# Mutating a nanobody against the small subunit of nitrite reductase

The target was the small subunit of a bacterial nitrite reductase (NADH): MTQALKTRENTDIQQWMTVCTVTDIFPNTGVCALVEGQQVAIFRVQTNGEDKVFALSNYDPFSKANVLSRGILGDRQGVIKVASPIYKQNFNLATGECLDDESVSVPSYPVQIVDGNVQIGV

The starting binder was a nanobody of 116 residues: EVQLQASGGGLVQAGGSLRLSCAASRSLFSFYAMGWYRQAPGKQRELVASILNTGRLRYPDSVKGRFAISRDNAENTVYLQMNSLKPEDTAVYYCNTRVNPGREFWGQGTQVTVSS

Here is the predicted structure of the unmutated complex.
Amino acid sequence: MTQALKTRENTDIQQWMTVCTVTDIFPNTGVCALVEGQQVAIFRVQTNGEDKVFALSNYDPFSKANVLSRGILGDRQGVIKVASPIYKQNFNLATGECLDDESVSVPSYPVQIVDGNVQIGV
Amino acid sequence: EVQLQASGGGLVQAGGSLRLSCAASRSLFSFYAMGWYRQAPGKQRELVASILNTGRLRYPDSVKGRFAISRDNAENTVYLQMNSLKPEDTAVYYCNTRVNPGREFWGQGTQVTVSS
């Protein structure tokens, strides 16, 4: 019996869209990009000179405002997260789950760096 | 946990239409993607329609032009409009949501039977 359905997660990504270069984002901050009409918060986390990028919806469901790209990055016991600038709820950068309320999450986006370009999967 | 409740299946003659509904226990803004899958007896589950939170739609060729996925954010509900149904569309239909590509939640299936 094959595991074809377990290997087909890439079928949801129709294309990779370049939104900026990694150097367009100050280390350990976020920016907002418009991706097919949606505001996407893109975060650059730099550790030991190595860049990782994460992408979440910019919409904060607690404040009902598009503000997450302006949040404060941090670490909570090994979980890299962003604190919303309005009411300070924390969201896991990798998963979009709210660390302060298990019933709340925001979408996360596939994201990668290719040749210095930050790309979002849509 | 996310609960998804699919409904609207039934028996319909070939050429007919059905509209499936999938009610989610949480805001649709919390999902990267929402979709419909189907599984006929003895076959693998296959994608029928998907919609990303960006609005991007996907349909396999077998249903393109006949099926339409949509959503109602106020009702936390995703729909599948199925037109020009064929006996080959007979299957159990499942709705699905994803917070990201690797984490998904499934609803219980609803049977669609298309008679010739």

Numbering runs sequentially along each chain and follows no antibody scheme. The site included the target's Thr11–Gln15 stretch, the acidic Glu36 and Glu97, and the loop carrying Ser108, Tyr109 and Pro110. All structures and changes in binding described here were computed, not measured. Each round mutated the best design so far, the incumbent, and was judged against it.

## The CDR1 and CDR3 contacts

In round 1, variant R26M/N100L/R103M was predicted to lower affinity sharply. Binder Arg26 and Asn100 had hydrogen-bonded to target Ser103 and Ser108, respectively, and Arg103 had formed a salt bridge with target Glu97. Hydrophobic side chains cannot make these bonds, which may explain why the variant could not be placed reliably.

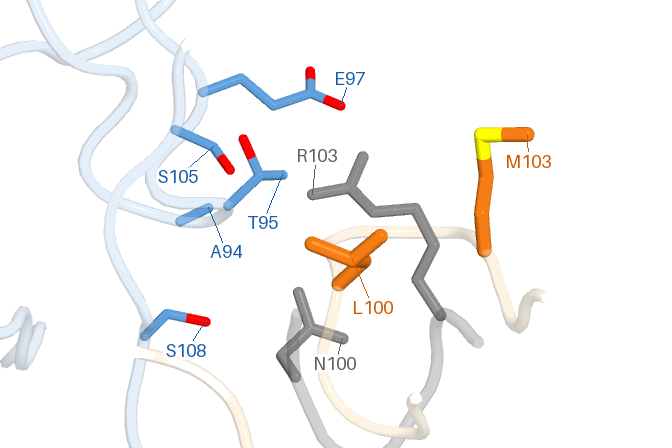
N100L and R103M are overlaid on the earlier pose near target Glu97 and Ser108, with old side chains gray, new ones orange and target residues blue. These views use one predicted model apiece and draw its polar contacts as dashes; a bond that most other predictions lack is treated as absent in the text.

Y32L/P101M, placed in the incumbent in round 2, made predicted binding far weaker. Binder Tyr32 had rested against target Tyr109 and Pro110, and binder Pro101 against the same proline. Both rings gave way to more flexible side chains, and no dependable binding geometry emerged.

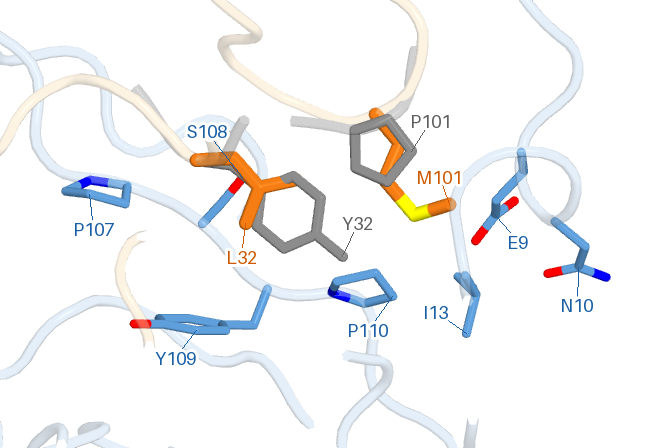
Y32L and P101M are shown near target Ile13, Tyr109 and Pro110.

Round 3's F29S/A33S merited a look because it greatly improved predicted binding. Binder Ser29 only grazed target Pro107, as the phenylalanine had, while Ser33 came just within reach of target Asp12. Elsewhere, binder Arg56 gained packing on target Glu36 and Asn100 on target Thr95, but hydrogen bonds to target Ser103 and Gln38 disappeared. These contacts did not explain so large a gain. The variant became the incumbent.

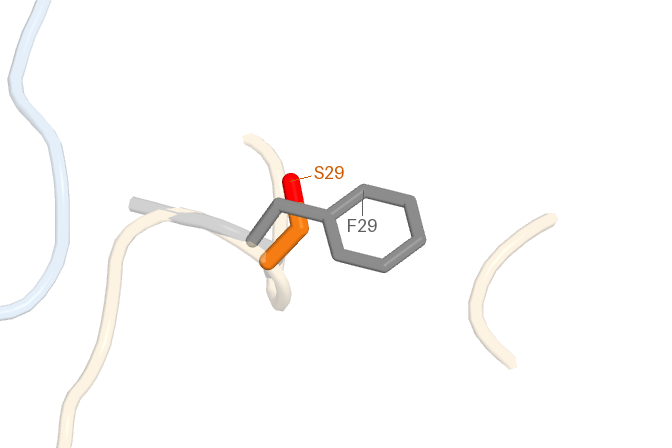
F29S is shown with no target residue close enough to be drawn.

## CDR2, CDR3 and the target's acidic residues

The outcome of R56L/E104G/F105V in round 4 was a large predicted loss of binding. Binder Arg56 had been paired with target Glu36, Glu104 with target Arg8, and Phe105 had leaned on target Leu5. Removing both salt-bridging charges and shrinking the aromatic side chain plausibly left too little to hold the complex, whose structure became uncertain.

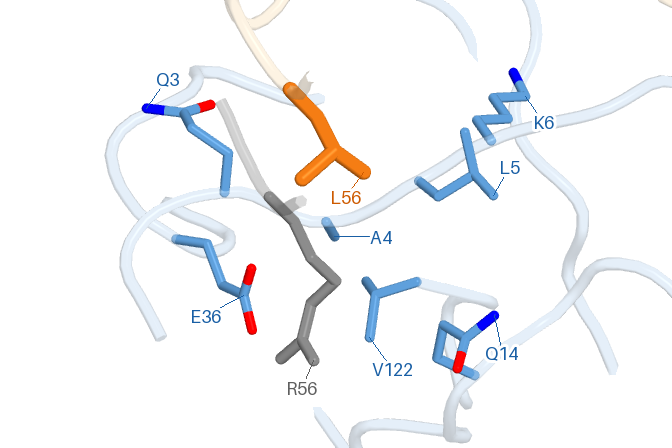
R56L is shown near target Gln14, Glu36 and Val122.

In round 5, T54I/R58L was classed as strongly affinity-lowering in the prediction. Binder Thr54 had hydrogen-bonded to target Glu36, while Arg58 had bonded to the backbone of target Thr11 and Asp12 and paired with the Asp12 carboxylate. Neither aliphatic replacement could serve these polar partners, and no trustworthy complex was obtained.

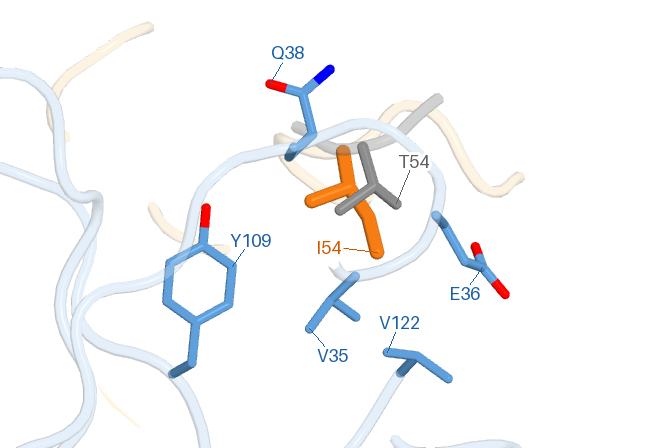
T54I is shown near target Val35, Glu36, Gln38 and Tyr109.

Introduced in round 6, R58K/P101L/G102L shifted modelled binding steeply downward, leaving the nanobody without a well-defined position. Lysine kept the charge of binder Arg58 but lacked its broad hydrogen-bonding guanidinium group. Replacing Pro101, which had lain against target Ser108 and Pro110, together with the neighboring glycine may also have reshaped CDR3.

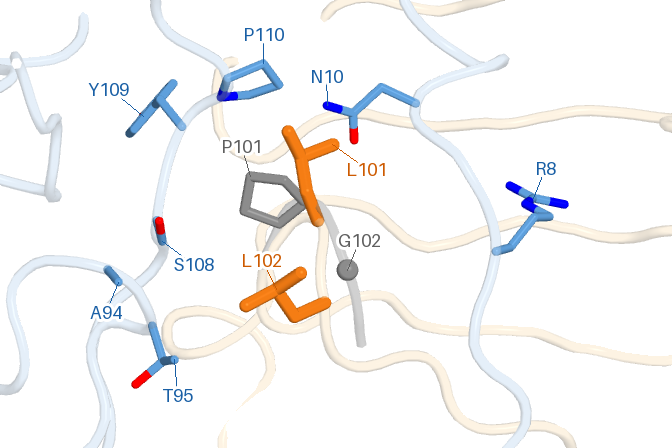
P101L and G102L are superimposed on the earlier pose near target Arg8, Ser108 and Pro110.

Round 7's N53S/R98K/G102V was notable for badly impairing predicted binding. Binder Ser53 kept the hydrogen bond to target Tyr109 but lost the packing on Pro107. Binder Lys98 retained the salt bridge to target Asp12 without arginine's hydrogen bonds to target Arg8 and Asn10, and Val102 merely brushed that Arg8. Preserving the charge was apparently insufficient in this combination.

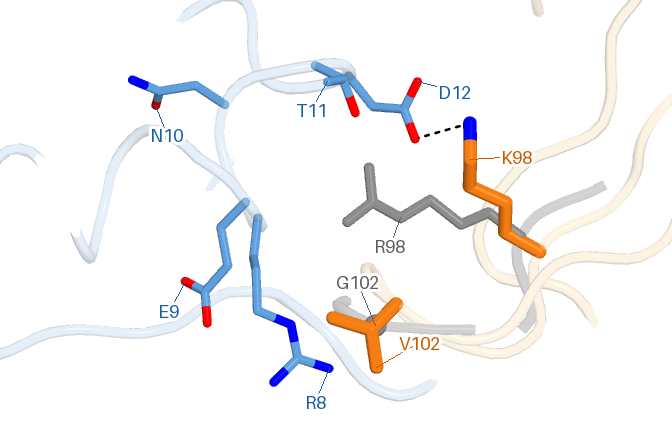
R98K and G102V are shown near target Arg8, Asn10 and Asp12.

Round 8 tested R26Q/T54K/R58T, and the computed result was a severe loss of binding with no reliable placement. Binder Arg26 had hydrogen-bonded to target Ser105. Threonine at binder position 58 was probably too short to reach target Asp12, and lysine at 54, although opposite in charge to target Glu36, may have been too long for threonine's place.

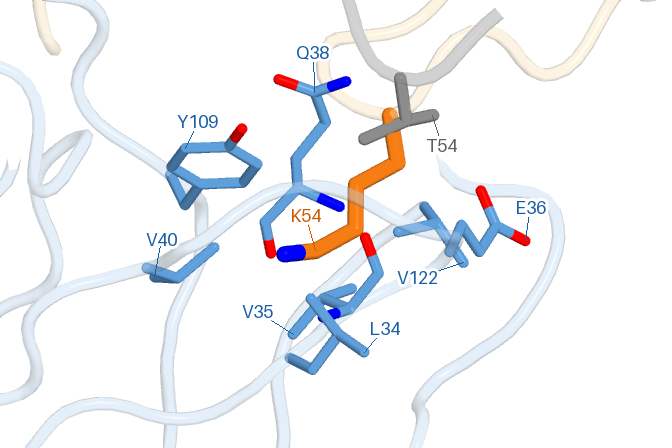
T54K is laid over the earlier pose near target Glu36, Gln38 and Tyr109.

Variant S33N/N53E/T54N, in round 9, was predicted to reduce affinity markedly and gave no credible complex. Binder Asn53 and Thr54 had hydrogen-bonded to target Tyr109 and Glu36, respectively, and Ser33 had sat just beside target Asp12. All the replacements were polar, but their larger size, or the new negative charge near an acidic surface, may have spoiled the fit.

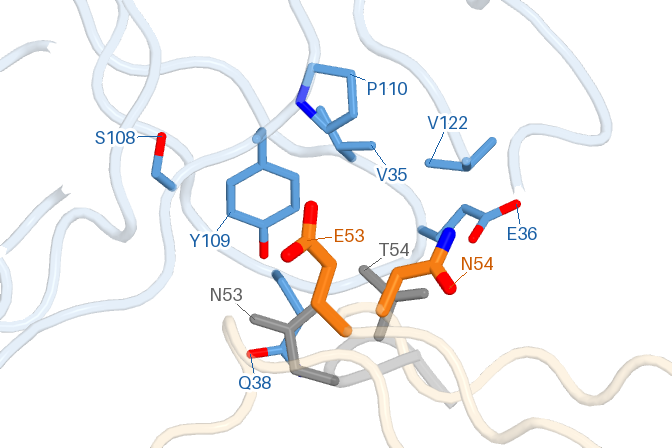
N53E and T54N are overlaid on the earlier pose near target Glu36, Gln38 and Tyr109.

## The surface from Tyr109 to Glu36

When Y32L/N53L entered the incumbent in round 10, expected binding fell a long way and the docking became uncertain. Binder Tyr32 had packed against target Tyr109 and Pro110 and hydrogen-bonded to the backbone of target Gly121. Leucine side chains could reproduce neither that bond nor the one from binder Asn53 to target Tyr109.

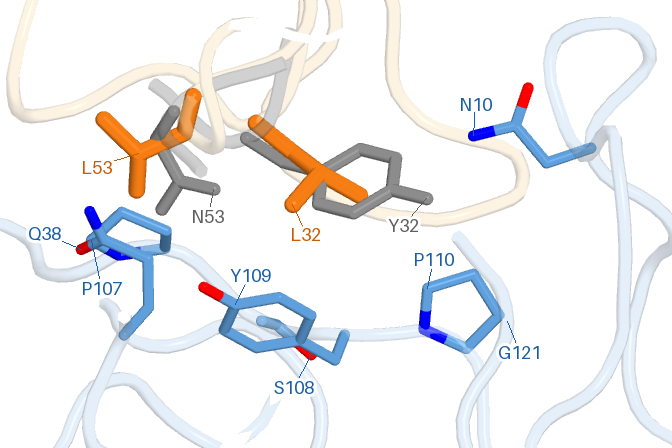
Y32L and N53L are shown near target Pro107, Tyr109 and Gly121.

R56K/N96K/F105L drew attention in round 11 for a steep decline in predicted binding. Binder Lys56 kept the salt bridge to target Glu36 but lost arginine's packing on Glu36 and Val122 and its hydrogen bond to target Gln15. Binder Leu105 no longer held target Leu5. A new salt bridge from binder Lys96 to target Asp12 evidently did not compensate.

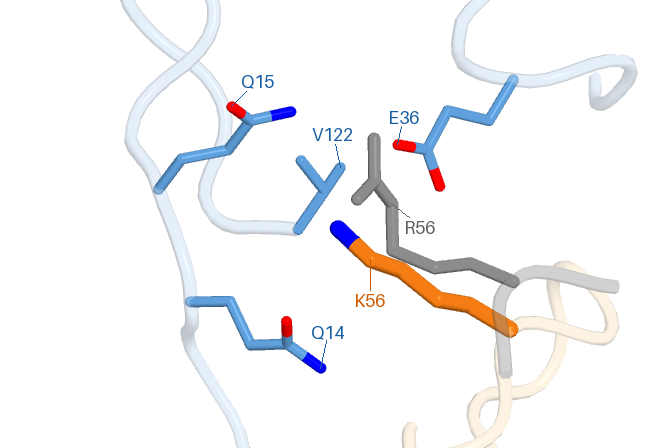
R56K is shown near target Gln15, Glu36 and Val122.

The outcome of Y32L/P101M/G102R in round 12 was a clear predicted gain, and the variant became the incumbent. The nanobody shifted on the target. Binder Leu32 gave up tyrosine's bond to target Gly121 and nestled against target Ile13, Pro107, Ser108 and Tyr109, while Met101 reached target Ile13 and Pro110. Binder Leu52 also met that isoleucine, and framework Leu47 met target Thr11.

A hydrophobic cluster around target Ile13 was a plausible source of the gain. Yet Y32L/P101M had fared badly in round 2, so its effect appeared to depend on the binder's new serines, on Arg102, or on both, although Arg102 made no lasting contact itself.

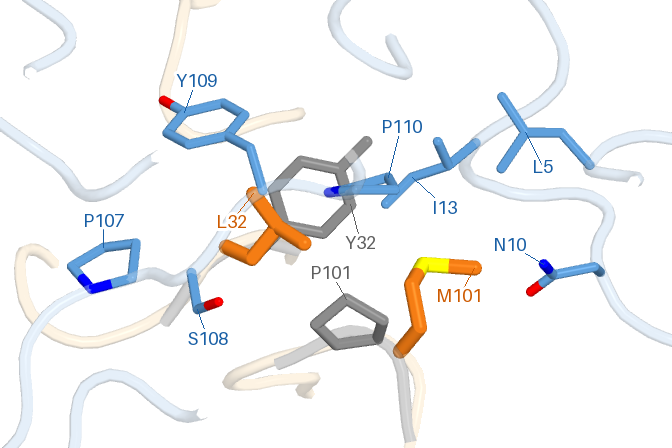
Y32L and P101M are shown near target Ile13, Pro107, Tyr109 and Pro110.

In round 13, R26Q/N53L was rated as heavily affinity-lowering in the model, with no settled binding mode. Binder Arg26 had rested on target Ser103, and Asn53 had hydrogen-bonded to target Tyr109. As in round 10, leucine could not supply that bond, though again it was not the only mutation.

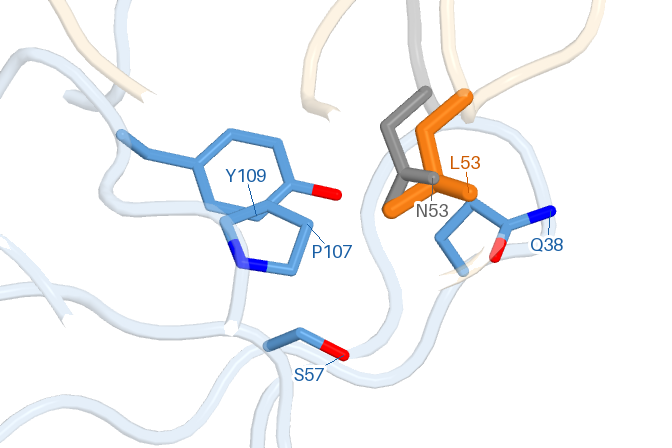
N53L is shown near target Gln38, Pro107 and Tyr109.

Placing R56I/M101I in the incumbent in round 14 weakened predicted binding drastically and left the structure in doubt. Isoleucine at binder position 56 could not form the salt bridge to target Glu36. At 101 it remained hydrophobic, but its shorter, branched shape may not have spanned target Ile13 and Pro110 as methionine had.

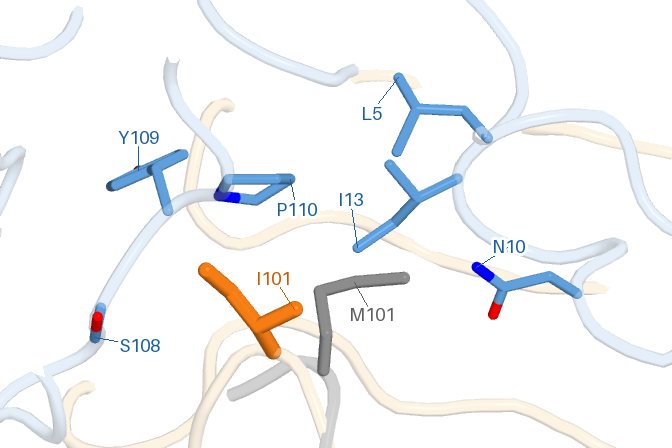
M101I is superimposed on the earlier pose near target Ile13 and Pro110.

Round 15's L52P/N53Y/R98G was of interest because it cut modelled binding deeply, yielding no convincing complex. Binder Leu52 had packed on target Ile13 and Val122, and proline there may have distorted CDR2. Tyrosine added bulk where binder Asn53 had met target Tyr109, and glycine removed the side chain that had engaged target Asn10 and Asp12.

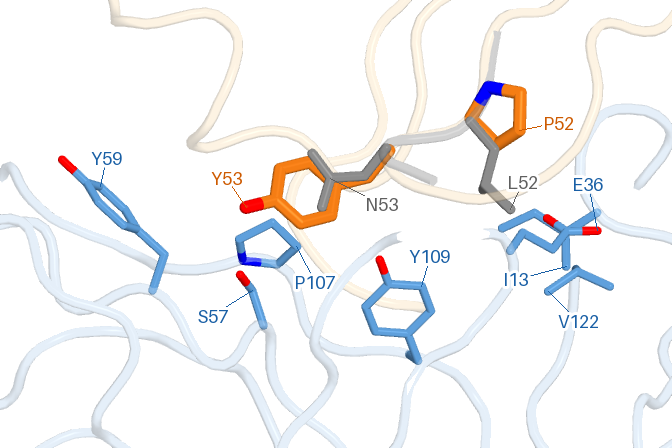
L52P and N53Y are laid over the earlier pose near target Ile13, Tyr109 and Val122.

## CDR1 and the neighboring loops

R26E/S29N/R56K brought a major predicted loss in round 16 and could not be docked with confidence. It reversed the charge of binder Arg26 beside target Ser103 and enlarged Ser29 at the fringe of target Pro107. Lysine at binder position 56 may again have lacked arginine's packing on target Glu36 and Val122.

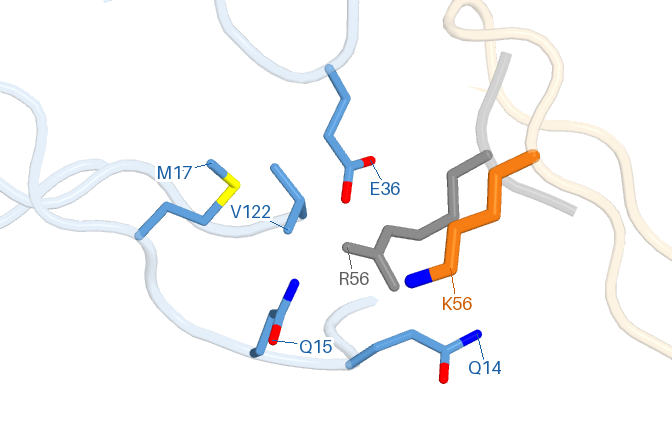
R56K is shown near target Gln14, Glu36 and Val122.

In round 17, S30A/L32Y/M101P was predicted to lower affinity, plainly but not drastically. Binder Ala30 skimmed the target as the serine had. The restored Tyr32 regained its bond to target Gly121, but neither it nor Pro101 reached target Ile13. As the pose moved, binder Leu52 also left that isoleucine and Ser33 lost a hydrogen bond to target Asp12. Since Arg102 remained, the result supported a role for the Leu32 and Met101 pair without separating their contributions.

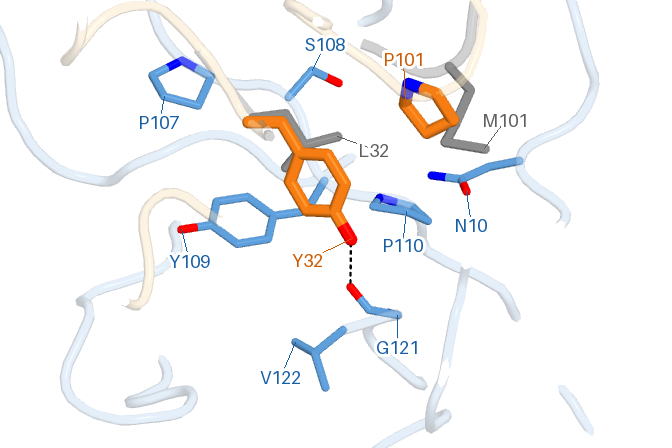
L32Y and M101P are shown near target Tyr109, Pro110 and Gly121.

S29F/L32H/T54N, applied in round 18, moved computed binding far in the unfavorable direction, with no secure pose. It restored bulk at binder position 29 and put a polar ring where Leu32 had met target Ile13. Asparagine may also have fitted poorly where binder Thr54 had hydrogen-bonded to target Glu36 and packed against Val35, Gln38 and Tyr109.

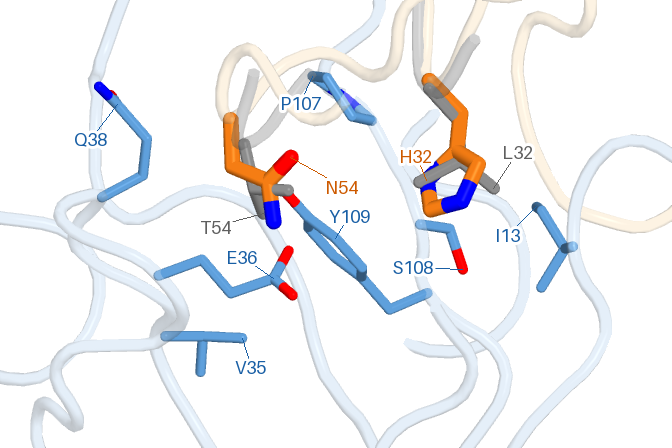
L32H and T54N are overlaid on the earlier pose near target Ile13, Glu36 and Tyr109.

Round 19's R26Y/R58G/N100Y deserved a look because it severely impaired predicted binding, leaving the complex unresolved. Glycine removed the binder Arg58 side chain that had engaged target Asp12 and Gln14. Tyrosine may have crowded the spot where binder Asn100 had bonded to the backbone of target Thr95, while another tyrosine replaced Arg26 beside target Ser103.

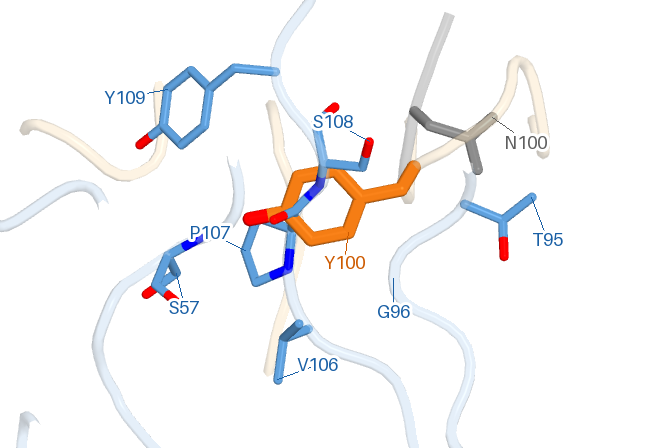
N100Y is superimposed on the earlier pose near target Thr95 and Ser108.

## What the target asks of a binder

The best design was that of round 12, which carried F29S/Y32L/A33S/P101M/G102R and was predicted to bind far better than the start: EVQLQASGGGLVQAGGSLRLSCAASRSLSSFLSMGWYRQAPGKQRELVASILNTGRLRYPDSVKGRFAISRDNAENTVYLQMNSLKPEDTAVYYCNTRVNMRREFWGQGTQVTVSS

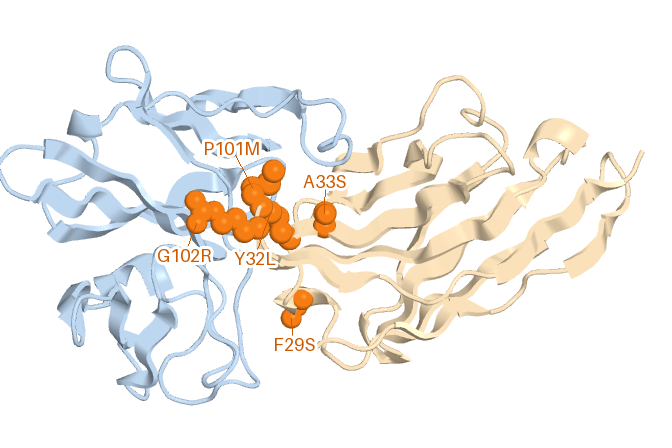
The final complex is shown with the target in pale blue, the binder in pale orange and the side chains that differ from the start as orange spheres.

Because mutations always came in groups, preferences at single positions remained inferences. The predictions favored flexible hydrophobic side chains around target Ile13, supplied by binder Leu32, Leu52 and Met101, in a background containing Ser29, Ser33 and Arg102. Beside this cluster, binder Val99 hydrogen-bonded backbone to backbone with target Ser108.

The surrounding polar surface called for matched partners. The predictions favored binder Arg56 against target Glu36, Arg98 and Arg58 around target Asp12, and Arg103 against target Glu97, with Arg26 retained beside target Ser103. They also favored compact hydrogen-bonding residues on the binder: Ser33 for target Asp12, Asn53 for Tyr109, Thr54 for Glu36 and Asn100 for the Thr95 backbone. The changes to avoid, on this evidence, were hydrophobic or bulkier replacements at binder positions 53, 54 and 100, and the exchange of those contacting arginines, even for lysine.